Fitting a nanobody to a thioredoxin family protein from Sutterella

The site on this Sutterella thioredoxin family protein mixes nonpolar side chains, charged groups and exposed backbone. A binder must cover the greasy parts without stranding polar atoms that give up water when the two surfaces meet. All structures and binding outcomes here come from computer prediction, not from measurement.

The target sequence: MSDSRAILELTRRIASGSPVFLFFSGSWCGACRAMKPLFLSAAKNHSARAEFAVADIEEATYLAADCGVSSLPAIVFFKGGEDVDMLAGRFAAGELEAFITRMLA

The starting nanobody: QVQLVESGGGLVQAGGSLRLSCAASGSLPSIGTTGWYRQAPGKQRELVATIYSGGITAYADSVKGRFTISRDNAKNTVYLQMNSLKPEDTAVYYCRHAYYEGGIKYYYWGQGTQVTVSS

Folding the sequences together gives this model.
Amino acid sequence: MSDSRAILELTRRIASGSPVFLFFSGSWCGACRAMKPLFLSAAKNHSARAEFAVADIEEATYLAADCGVSSLPAIVFFKGGEDVDMLAGRFAAGELEAFITRMLA
Amino acid sequence: QVQLVESGGGLVQAGGSLRLSCAASGSLPSIGTTGWYRQAPGKQRELVATIYSGGITAYADSVKGRFTISRDNAKNTVYLQMNSLKPEDTAVYYCRHAYYEGGIKYYYWGQGTQVTVSS
Repeated sequence: MSDSRAILELTRRIASGSPVFLFFSGSWCGACRAMKPLFLSAAKNHSARAEFAVADIEEATYLAADCGVSSLPAIVFFKGGEDVDMLAGRFAAGELEAFITRMLA
Repeated sequence: QVQLVESGGGLVQAGGSLRLSCAASGSLPSIGTTGWYRQAPGKQRELVATIYSGGITAYADSVKGRFTISRDNAKNTVYLQMNSLKPEDTAVYYCRHAYYEGGIKYYYWGQGTQVTVSS
């Protein structure tokens, strides 16, 4: 199996060293549906400082494995071609904001 | 126990080529990120090239267009093809493999192989 073309292109941007927040989602994930709007809202406020992307876990199997994603939802921050940290599970808007601020500091 | 073994280093004239190999012994998962790093005397170790589980590659600016990283999963081996070598490429080259197991990220380094490029 391979990751989708869109995910391979995203992986190239990660590999170039660009800062990326990646929200991993799945088709049957109720928590993902609840958390995705919070992620997309934060993306609007922070897009000048990092790329914010969403990936279906089934399209991003290798990328998810490389950064240790084992449950959904998960937000992984990448910088310098490496996964730096993760915010997993349900989160409040304030937790997400704190995570983003800490990663971009 | 897992070990990474680099080979293929040596002495080469400027403009020449070498191919380094990084072979994993034991049960090292093939899923993970493998990179080549190098360290010249008195310098910090630097990333040279990376290959991700999905096959995406990345290179340091100083080697783009001259070096190619590749992977043979059947042999559990990662290669670095080094062309148009320059004296500035002289260094000990290390491979590193990183992967997750049980939520923990593990890193494995090889012992290094010397590359010396003479003018």

Numbering is sequential along each chain and follows no antibody scheme. The binder's variable loops are CDR1, CDR2 and CDR3. Each trial changes the incumbent, the best design so far, and is compared with it.

Trial 1. Tyrosine 100 to methionine, in CDR3. The tyrosine lies against the target's Asp66, Cys67, Gly68 and Asp83, and hydrogen-bonds to Asp83. The predicted verdict on binding: much worsened. The variant cannot be placed reliably on the target. Methionine has neither a flat ring nor a hydroxyl, and this polar patch may need both. The starting design remains the incumbent.

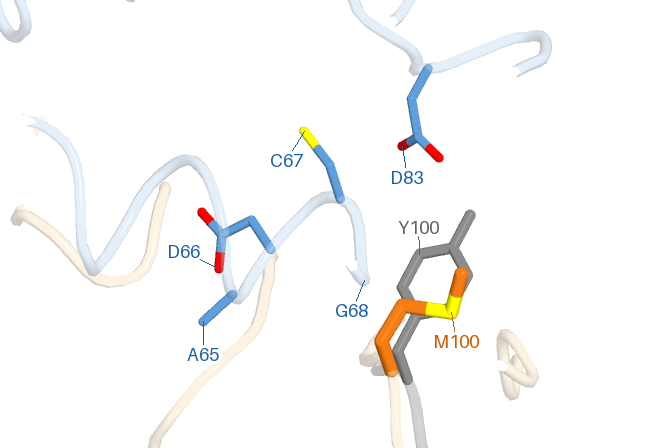
Tyrosine 100 to methionine beside target Asp66, Cys67, Gly68 and Asp83, with the old side chain gray, the new one orange and target residues blue. Dashes in these pictures mark polar contacts in a single prediction; the text follows the consensus of the predictions, so the two can differ.

Trial 2. Tyrosine 52 to lysine and alanine 58 to isoleucine, both in CDR2. Both original residues touch the target's Ala15, and the tyrosine also hydrogen-bonds to the Gly81 backbone. The prediction flags a possible affinity loss. Ile58 still meets Ala15, and binder Thr57 gains a backbone hydrogen bond to target Arg12, but Lys52 only grazes Asp66. Losing the ring's contacts is a plausible cause, though the two changes cannot be separated. Neither is kept.

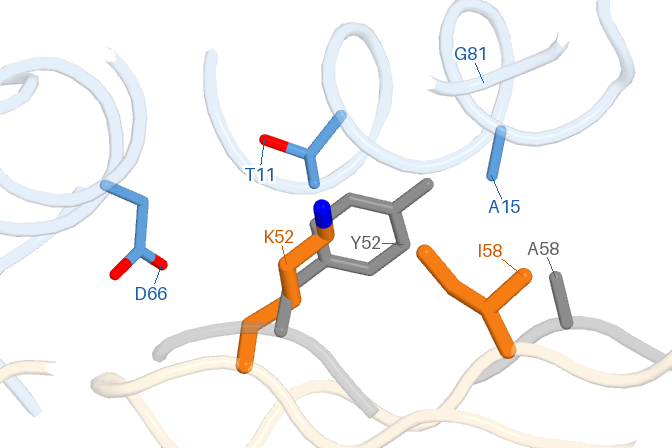
Tyrosine 52 to lysine and alanine 58 to isoleucine, with target Thr11, Ala15, Asp66 and Gly81.

Trial 3. Proline 29 to serine and isoleucine 31 to serine, in CDR1. The proline has no persistent contact, while the isoleucine rests on the target's Tyr62. Relative to the incumbent, modelled binding deteriorates sharply. Ser31 merely brushes target Ala65 and Asp66. New contacts form elsewhere, but binder Tyr52 loses its hydrogen bond and Ser53 leaves target Tyr62. Less nonpolar cover, a floppier loop, or both may be responsible. The incumbent stands.

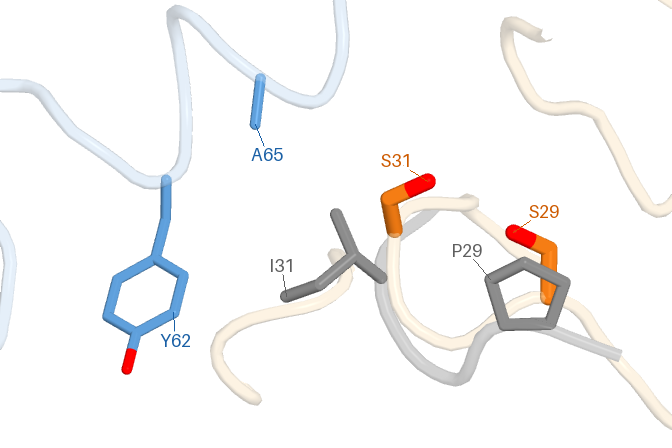
Proline 29 to serine and isoleucine 31 to serine, with target Tyr62 and Ala65.

Trial 4. Tyrosine 100 to lysine replaces the CDR3 ring that spans the target's Asp66 to Gly68 and bonds to Asp83. Assuming the binder acquires this change, the complex is expected to be far less stable. No dependable binding arrangement emerges. A positive charge looks attractive near two aspartates, but a flexible lysine apparently cannot replace the ring and its hydroxyl. Tyr100 stays.

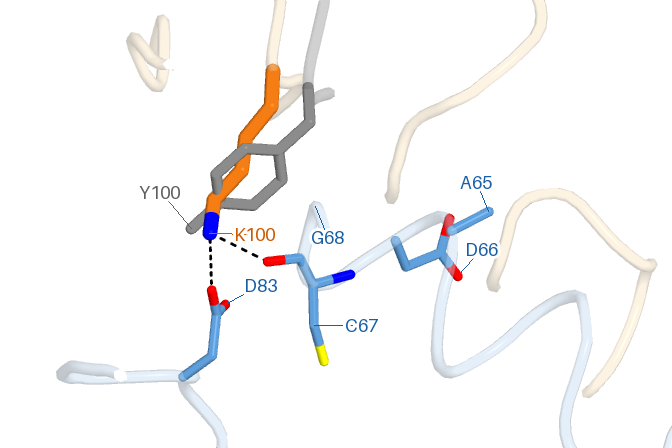
Tyrosine 100 to lysine, with target Asp66, Cys67, Gly68 and Asp83.

Trial 5. Isoleucine 56 to aspartate, in CDR2. The isoleucine sits against Leu8, Thr11 and Arg12 on a target helix. Computed binding falls steeply versus the incumbent. Asp56 retains only Leu8, and the binder shifts, pulling its Ile31 and Tyr52 from their partners. Even with an arginine nearby, a carboxylate is probably a poor match for the carbon-rich surface that isoleucine covers. The change is discarded.

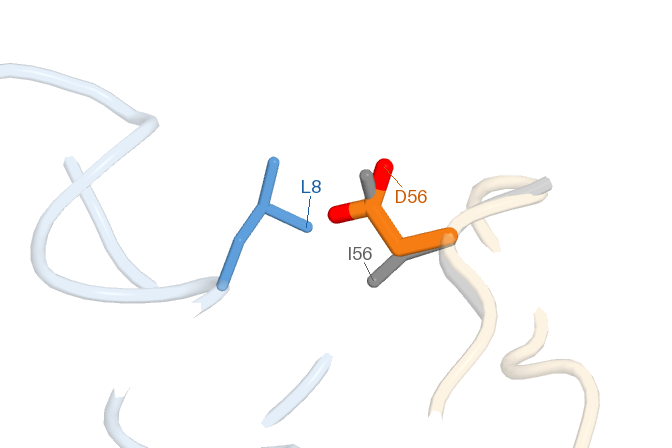
Isoleucine 56 to aspartate near target Leu8, with the incumbent overlaid on the variant.

Trial 6. Isoleucine 56 to leucine puts an isomer at the same contact with target Leu8, Thr11 and Arg12. Against the incumbent, it is predicted to leave a much poorer binder. Leu56 keeps Leu8 and Thr11 but misses Arg12, and new hydrogen bonds from binder Gly32 and Tyr37 do not compensate. Shape seems to matter as well as greasiness, since isoleucine branches at its first side-chain carbon and leucine one carbon farther out. Ile56 stays.

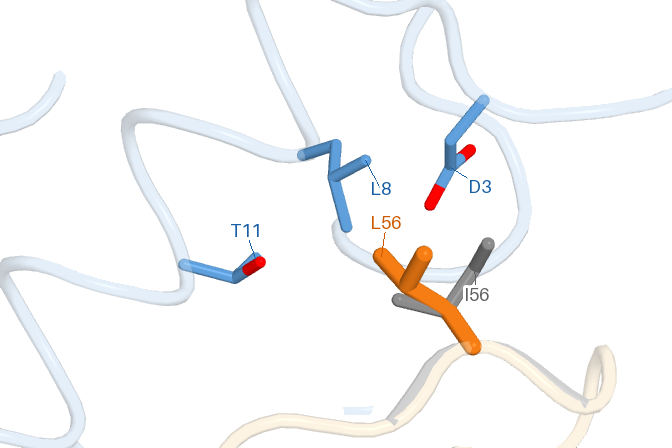
Isoleucine 56 to leucine near target Asp3, Leu8 and Thr11, with the incumbent overlaid on the variant.

Trial 7. Tyrosine 52 to proline in CDR2 and tyrosine 100 to leucine in CDR3. The first ring meets the target's Ala15 and Gly81, the second Asp66 to Gly68 and Asp83. The verdict from the model: binding greatly worsened. The binder's position becomes uncertain. Both hydroxyls are gone and proline may distort its loop, although the other replacements of Tyr100 suggest that losing that residue could suffice. Both changes are dropped.

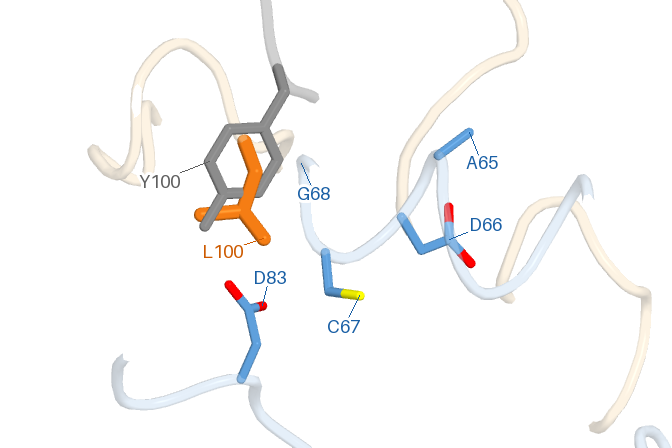
Tyrosine 100 to leucine, overlaid on the incumbent's pose near target Asp66, Cys67, Gly68 and Asp83.

Trial 8. Isoleucine 31 to serine and threonine 33 to serine, in CDR1. The isoleucine contacts the target's Tyr62, and the threonine just reaches Asp66. The pair is flagged for a possible large loss of predicted affinity. There is no trustworthy model of the complex. Trimming both branched side chains may loosen the loop. Ser31 has now appeared in two unfavorable variants, but never alone, so its share is unknown. The incumbent is unchanged.

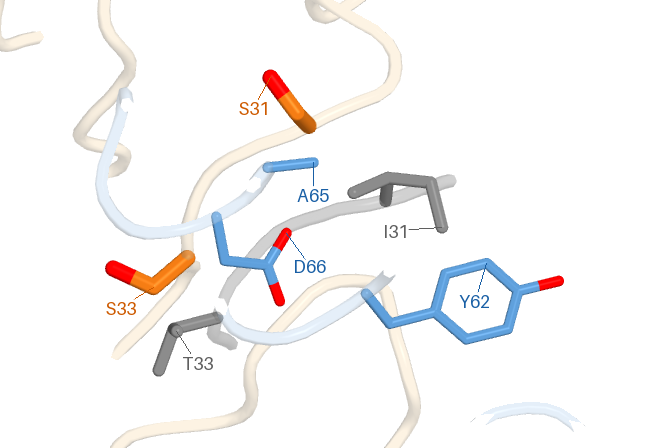
Isoleucine 31 to serine and threonine 33 to serine, with target Tyr62, Ala65 and Asp66.

Trial 9. Threonine 33 to lysine in CDR1 and tyrosine 52 to histidine in CDR2. The threonine skims the target's Asp66, while the tyrosine engages Ala15 and the Gly81 backbone. Predicted binding deteriorates greatly relative to the incumbent. The variant finds no convincing seat on the target. Lysine may be too long for its place, or histidine too small and polar for its own. Neither change goes forward.

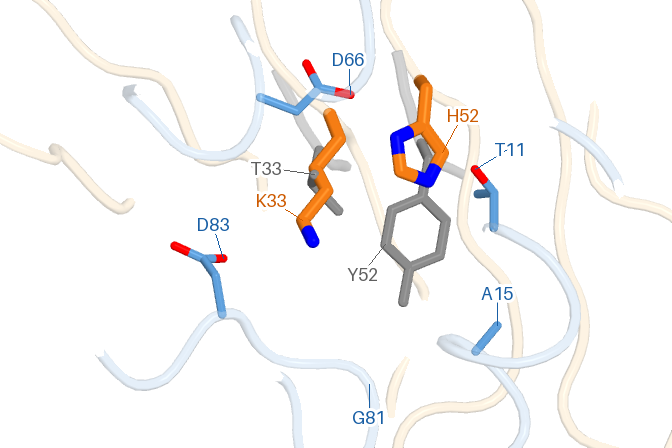
Threonine 33 to lysine and tyrosine 52 to histidine, with target Thr11, Ala15, Asp66, Gly81 and Asp83.

Trial 10. Threonine 33 to asparagine alters only that light CDR1 contact with the target's Asp66. With this change, the modelled complex is much less stable. Again the binder cannot be positioned reliably. So faint a contact does not explain the result. Threonine's small, branched shape may support the binder's own structure, which would also fit the serine and lysine variants. Thr33 stays.

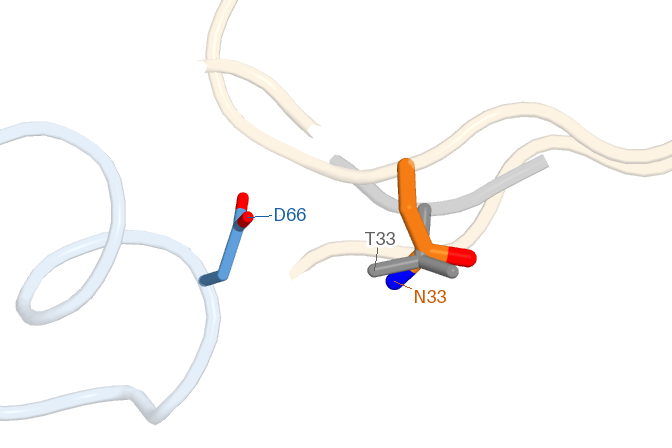
Threonine 33 to asparagine, with target Asp66.

Trial 11. Tyrosine 52 to phenylalanine and alanine 58 to glycine, in CDR2. Both original side chains touch the target's Ala15, and the tyrosine bonds to the Gly81 backbone. Computed binding improves over the incumbent. Phe52 nestles among target Thr11, Ile14, Ala15, Leu63 and Asp66, while Gly58 makes only glancing contact. In the binder's framework, Tyr37 gains a hydrogen bond to the target's Gly80 backbone and Leu47 meets Ser16. Binder Ile31 and Ser53 leave target Tyr62, and Lys105 loses its salt bridge to Glu82. Shedding the hydroxyl may let the ring settle between the helices, and glycine may allow a closer approach, but neither is tested alone. This variant becomes the incumbent.

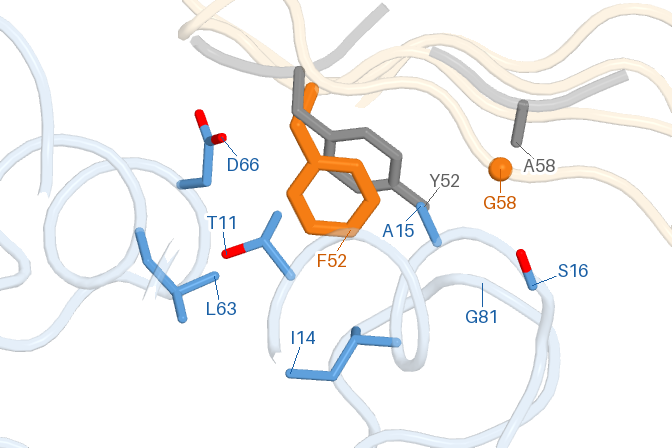
Tyrosine 52 to phenylalanine and alanine 58 to glycine, with target Thr11, Ile14, Ala15, Ser16, Leu63, Asp66 and Gly81.

Trial 12. Phenylalanine 52 to tyrosine and isoleucine 56 to valine, in CDR2. The phenylalanine sits among the target's Thr11, Ile14, Ala15, Leu63 and Asp66, and the isoleucine covers Leu8, Thr11 and Arg12. The pair is predicted to leave a poorer binder than the incumbent. Val56 keeps all three partners. Tyr52 regains its Gly81 bond but gives up Ile14, Leu63 and Asp66, and the framework contacts with Gly80 and Ser16 vanish. This suggests that the hydroxyl holds the ring out of the nonpolar recess, though the smaller valine may contribute to the loss. Both changes are set aside.

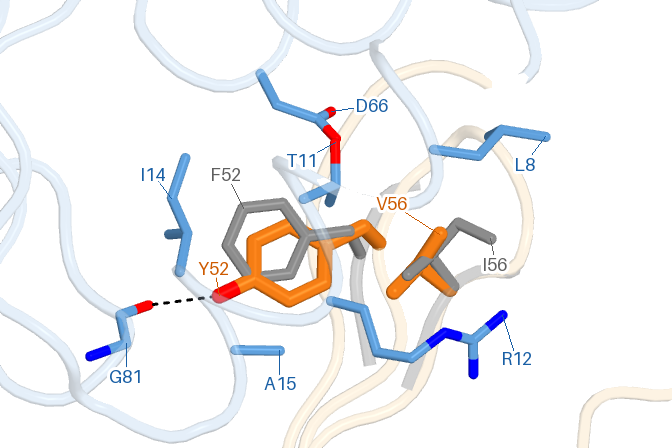
Phenylalanine 52 to tyrosine and isoleucine 56 to valine, with target Leu8, Thr11, Arg12, Ile14, Ala15, Asp66 and Gly81.

Trial 13. Glycine 54 to phenylalanine, in CDR2. Having no side chain, the glycine only skirts the target's Tyr62 and Asp66. The predicted verdict on binding: improved. Phe54 reaches target Leu8, Thr11, Tyr62, Leu63 and Asp66. Binder Arg96 also comes to rest against target Glu82, while Thr33 slips from Asp66. The ring probably fills vacant space between the helices, burying nonpolar surface next to Phe52. The change is carried forward into a new incumbent.

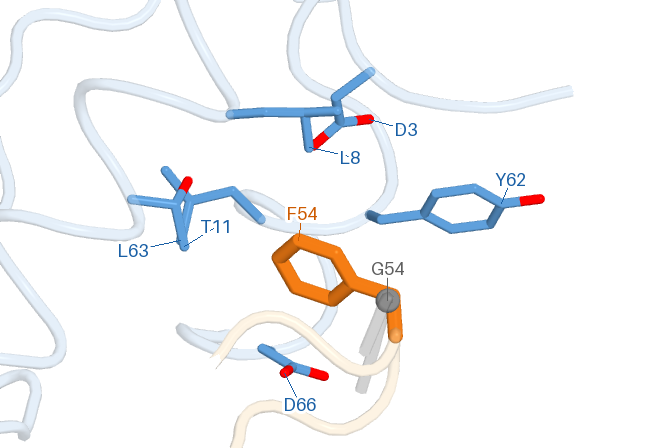
Glycine 54 to phenylalanine, with target Asp3, Leu8, Thr11, Tyr62, Leu63 and Asp66.

Trial 14. Isoleucine 56 to tyrosine brings another ring to CDR2, where the isoleucine touches target Leu8, Thr11 and Arg12. The model flags a possible steep drop in affinity. Tyr56 holds Leu8 and Arg12 but loses Thr11. Like aspartate and leucine, it covers only part of the patch, which suggests that a compact side chain with an early branch fits best. The incumbent keeps Ile56.

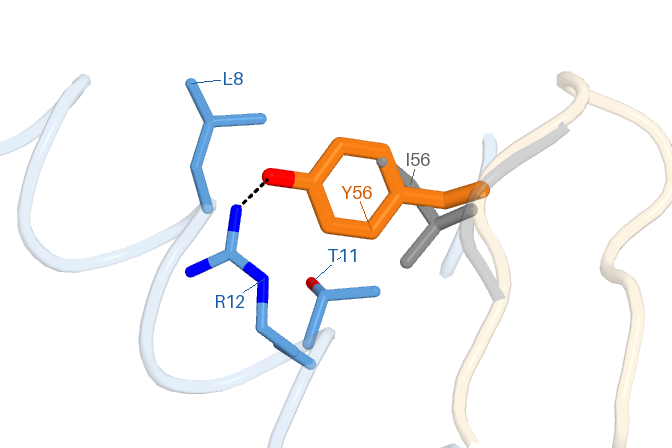
Isoleucine 56 to tyrosine, with target Leu8, Thr11 and Arg12.

Trial 15. Glycine 32 to alanine in CDR1 and threonine 50 to isoleucine in CDR2. The glycine lightly touches the target's Asp66, while the threonine meets Ala15 and Gly81 and hydrogen-bonds to the Ala15 backbone. Relative to the incumbent, expected binding deteriorates severely. Ala32 adds no contact, and Ile50 keeps only a nonpolar touch on Ala15. Binder Phe52 loses target Ile14, and the framework lets go of Gly80 and Ser16. Replacing threonine's hydroxyl with extra carbon may unseat the binder, though alanine could also strain CDR1. Neither change is adopted.

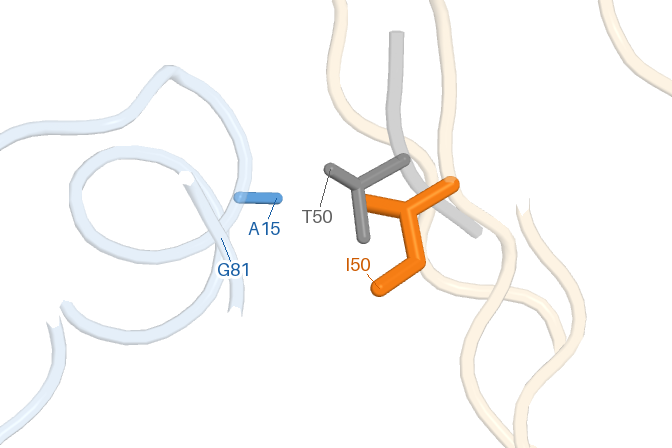
Threonine 50 to isoleucine, with target Ala15 and Gly81.

Trial 16. Threonine 50 to glutamine and tyrosine 59 to valine, in CDR2. The threonine bonds to the target's Ala15 backbone and touches Gly81, and the tyrosine's backbone bonds to Ser16. Assuming both changes, the complex is predicted to be far less stable. Gln50 bonds to the backbones of both Ala15 and Gly81, yet Val59 loses the Ser16 bond, and the framework again releases Gly80 and Ser16. As with isoleucine, a larger residue at position 50 may prop the surfaces apart, but the valine could be equally responsible. The incumbent holds.

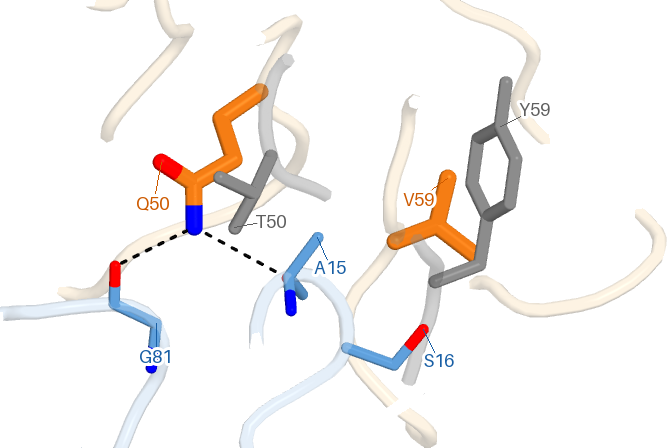
Threonine 50 to glutamine and tyrosine 59 to valine, with target Ala15, Ser16 and Gly81.

Trial 17. Phenylalanine 52 to isoleucine replaces the CDR2 ring lodged among the target's Thr11, Ile14, Ala15, Leu63 and Asp66. Computed binding declines heavily versus the incumbent. The binder docks differently, with Ile52 against the target's Ile57. Being nonpolar is apparently insufficient, and the recess seems to call for a broad, flat ring. Phe52 stays.

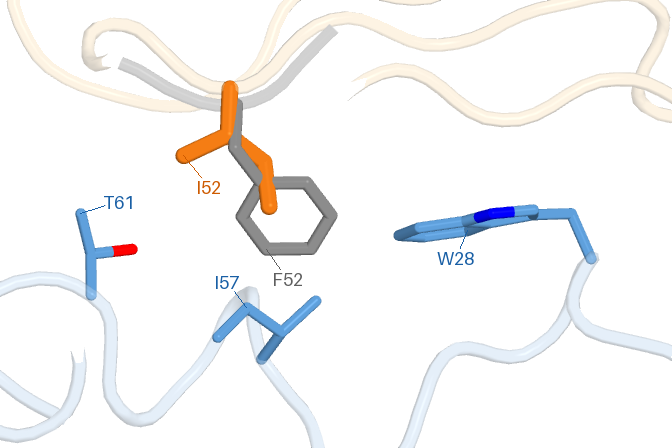
Phenylalanine 52 to isoleucine near target Trp28, Ile57 and Thr61, with the incumbent overlaid on the variant.

The best design overall is the one from trial 13, carrying tyrosine 52 to phenylalanine, glycine 54 to phenylalanine and alanine 58 to glycine. It is predicted to bind far better than the start, and its interface is modelled with confidence.

The final sequence: QVQLVESGGGLVQAGGSLRLSCAASGSLPSIGTTGWYRQAPGKQRELVATIFSFGITGYADSVKGRFTISRDNAKNTVYLQMNSLKPEDTAVYYCRHAYYEGGIKYYYWGQGTQVTVSS

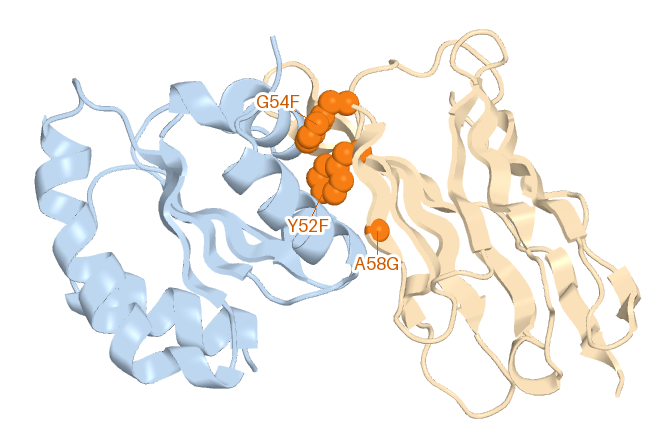
The whole final complex, with the target pale blue, the binder pale orange and the side chains that differ from the start as orange spheres.

Against this target, the predictions favor a nonpolar CDR2 core: phenylalanines at binder positions 52 and 54 between the helices bearing Thr11 and Leu63, and isoleucine at 56 over Leu8, Thr11 and Arg12. Gly58 accompanies this arrangement, although its own contribution is unresolved.

Polar contacts surround that core. In the final model, binder Thr50 and Tyr37 bond to the target backbone at Ala15 and Gly80, Ser53 to Asp66, and the Tyr59 backbone to Ser16, with Leu47 resting on Ser16 and Gly80. In CDR3, the predictions favor tyrosine at 100, which bonds to target Asp83 and the Cys67 backbone. The positive charges of binder Arg96 and Lys105 meet the acidic Glu82 and Asp83, though no trial varies them.

The predictions disfavor losing the ring at binder position 52 or 100, putting aspartate, leucine or tyrosine at 56, and replacing Thr33. Enlarging Thr50 or trimming Ile31 also looks risky, on evidence from paired changes only. An added hydrogen bond is no guarantee of better predicted binding: binder Tyr37 bonds to target Glu82 in several of the poorest variants. What the predictions favor is filling the nonpolar space between the helices while keeping the surrounding polar contacts in place.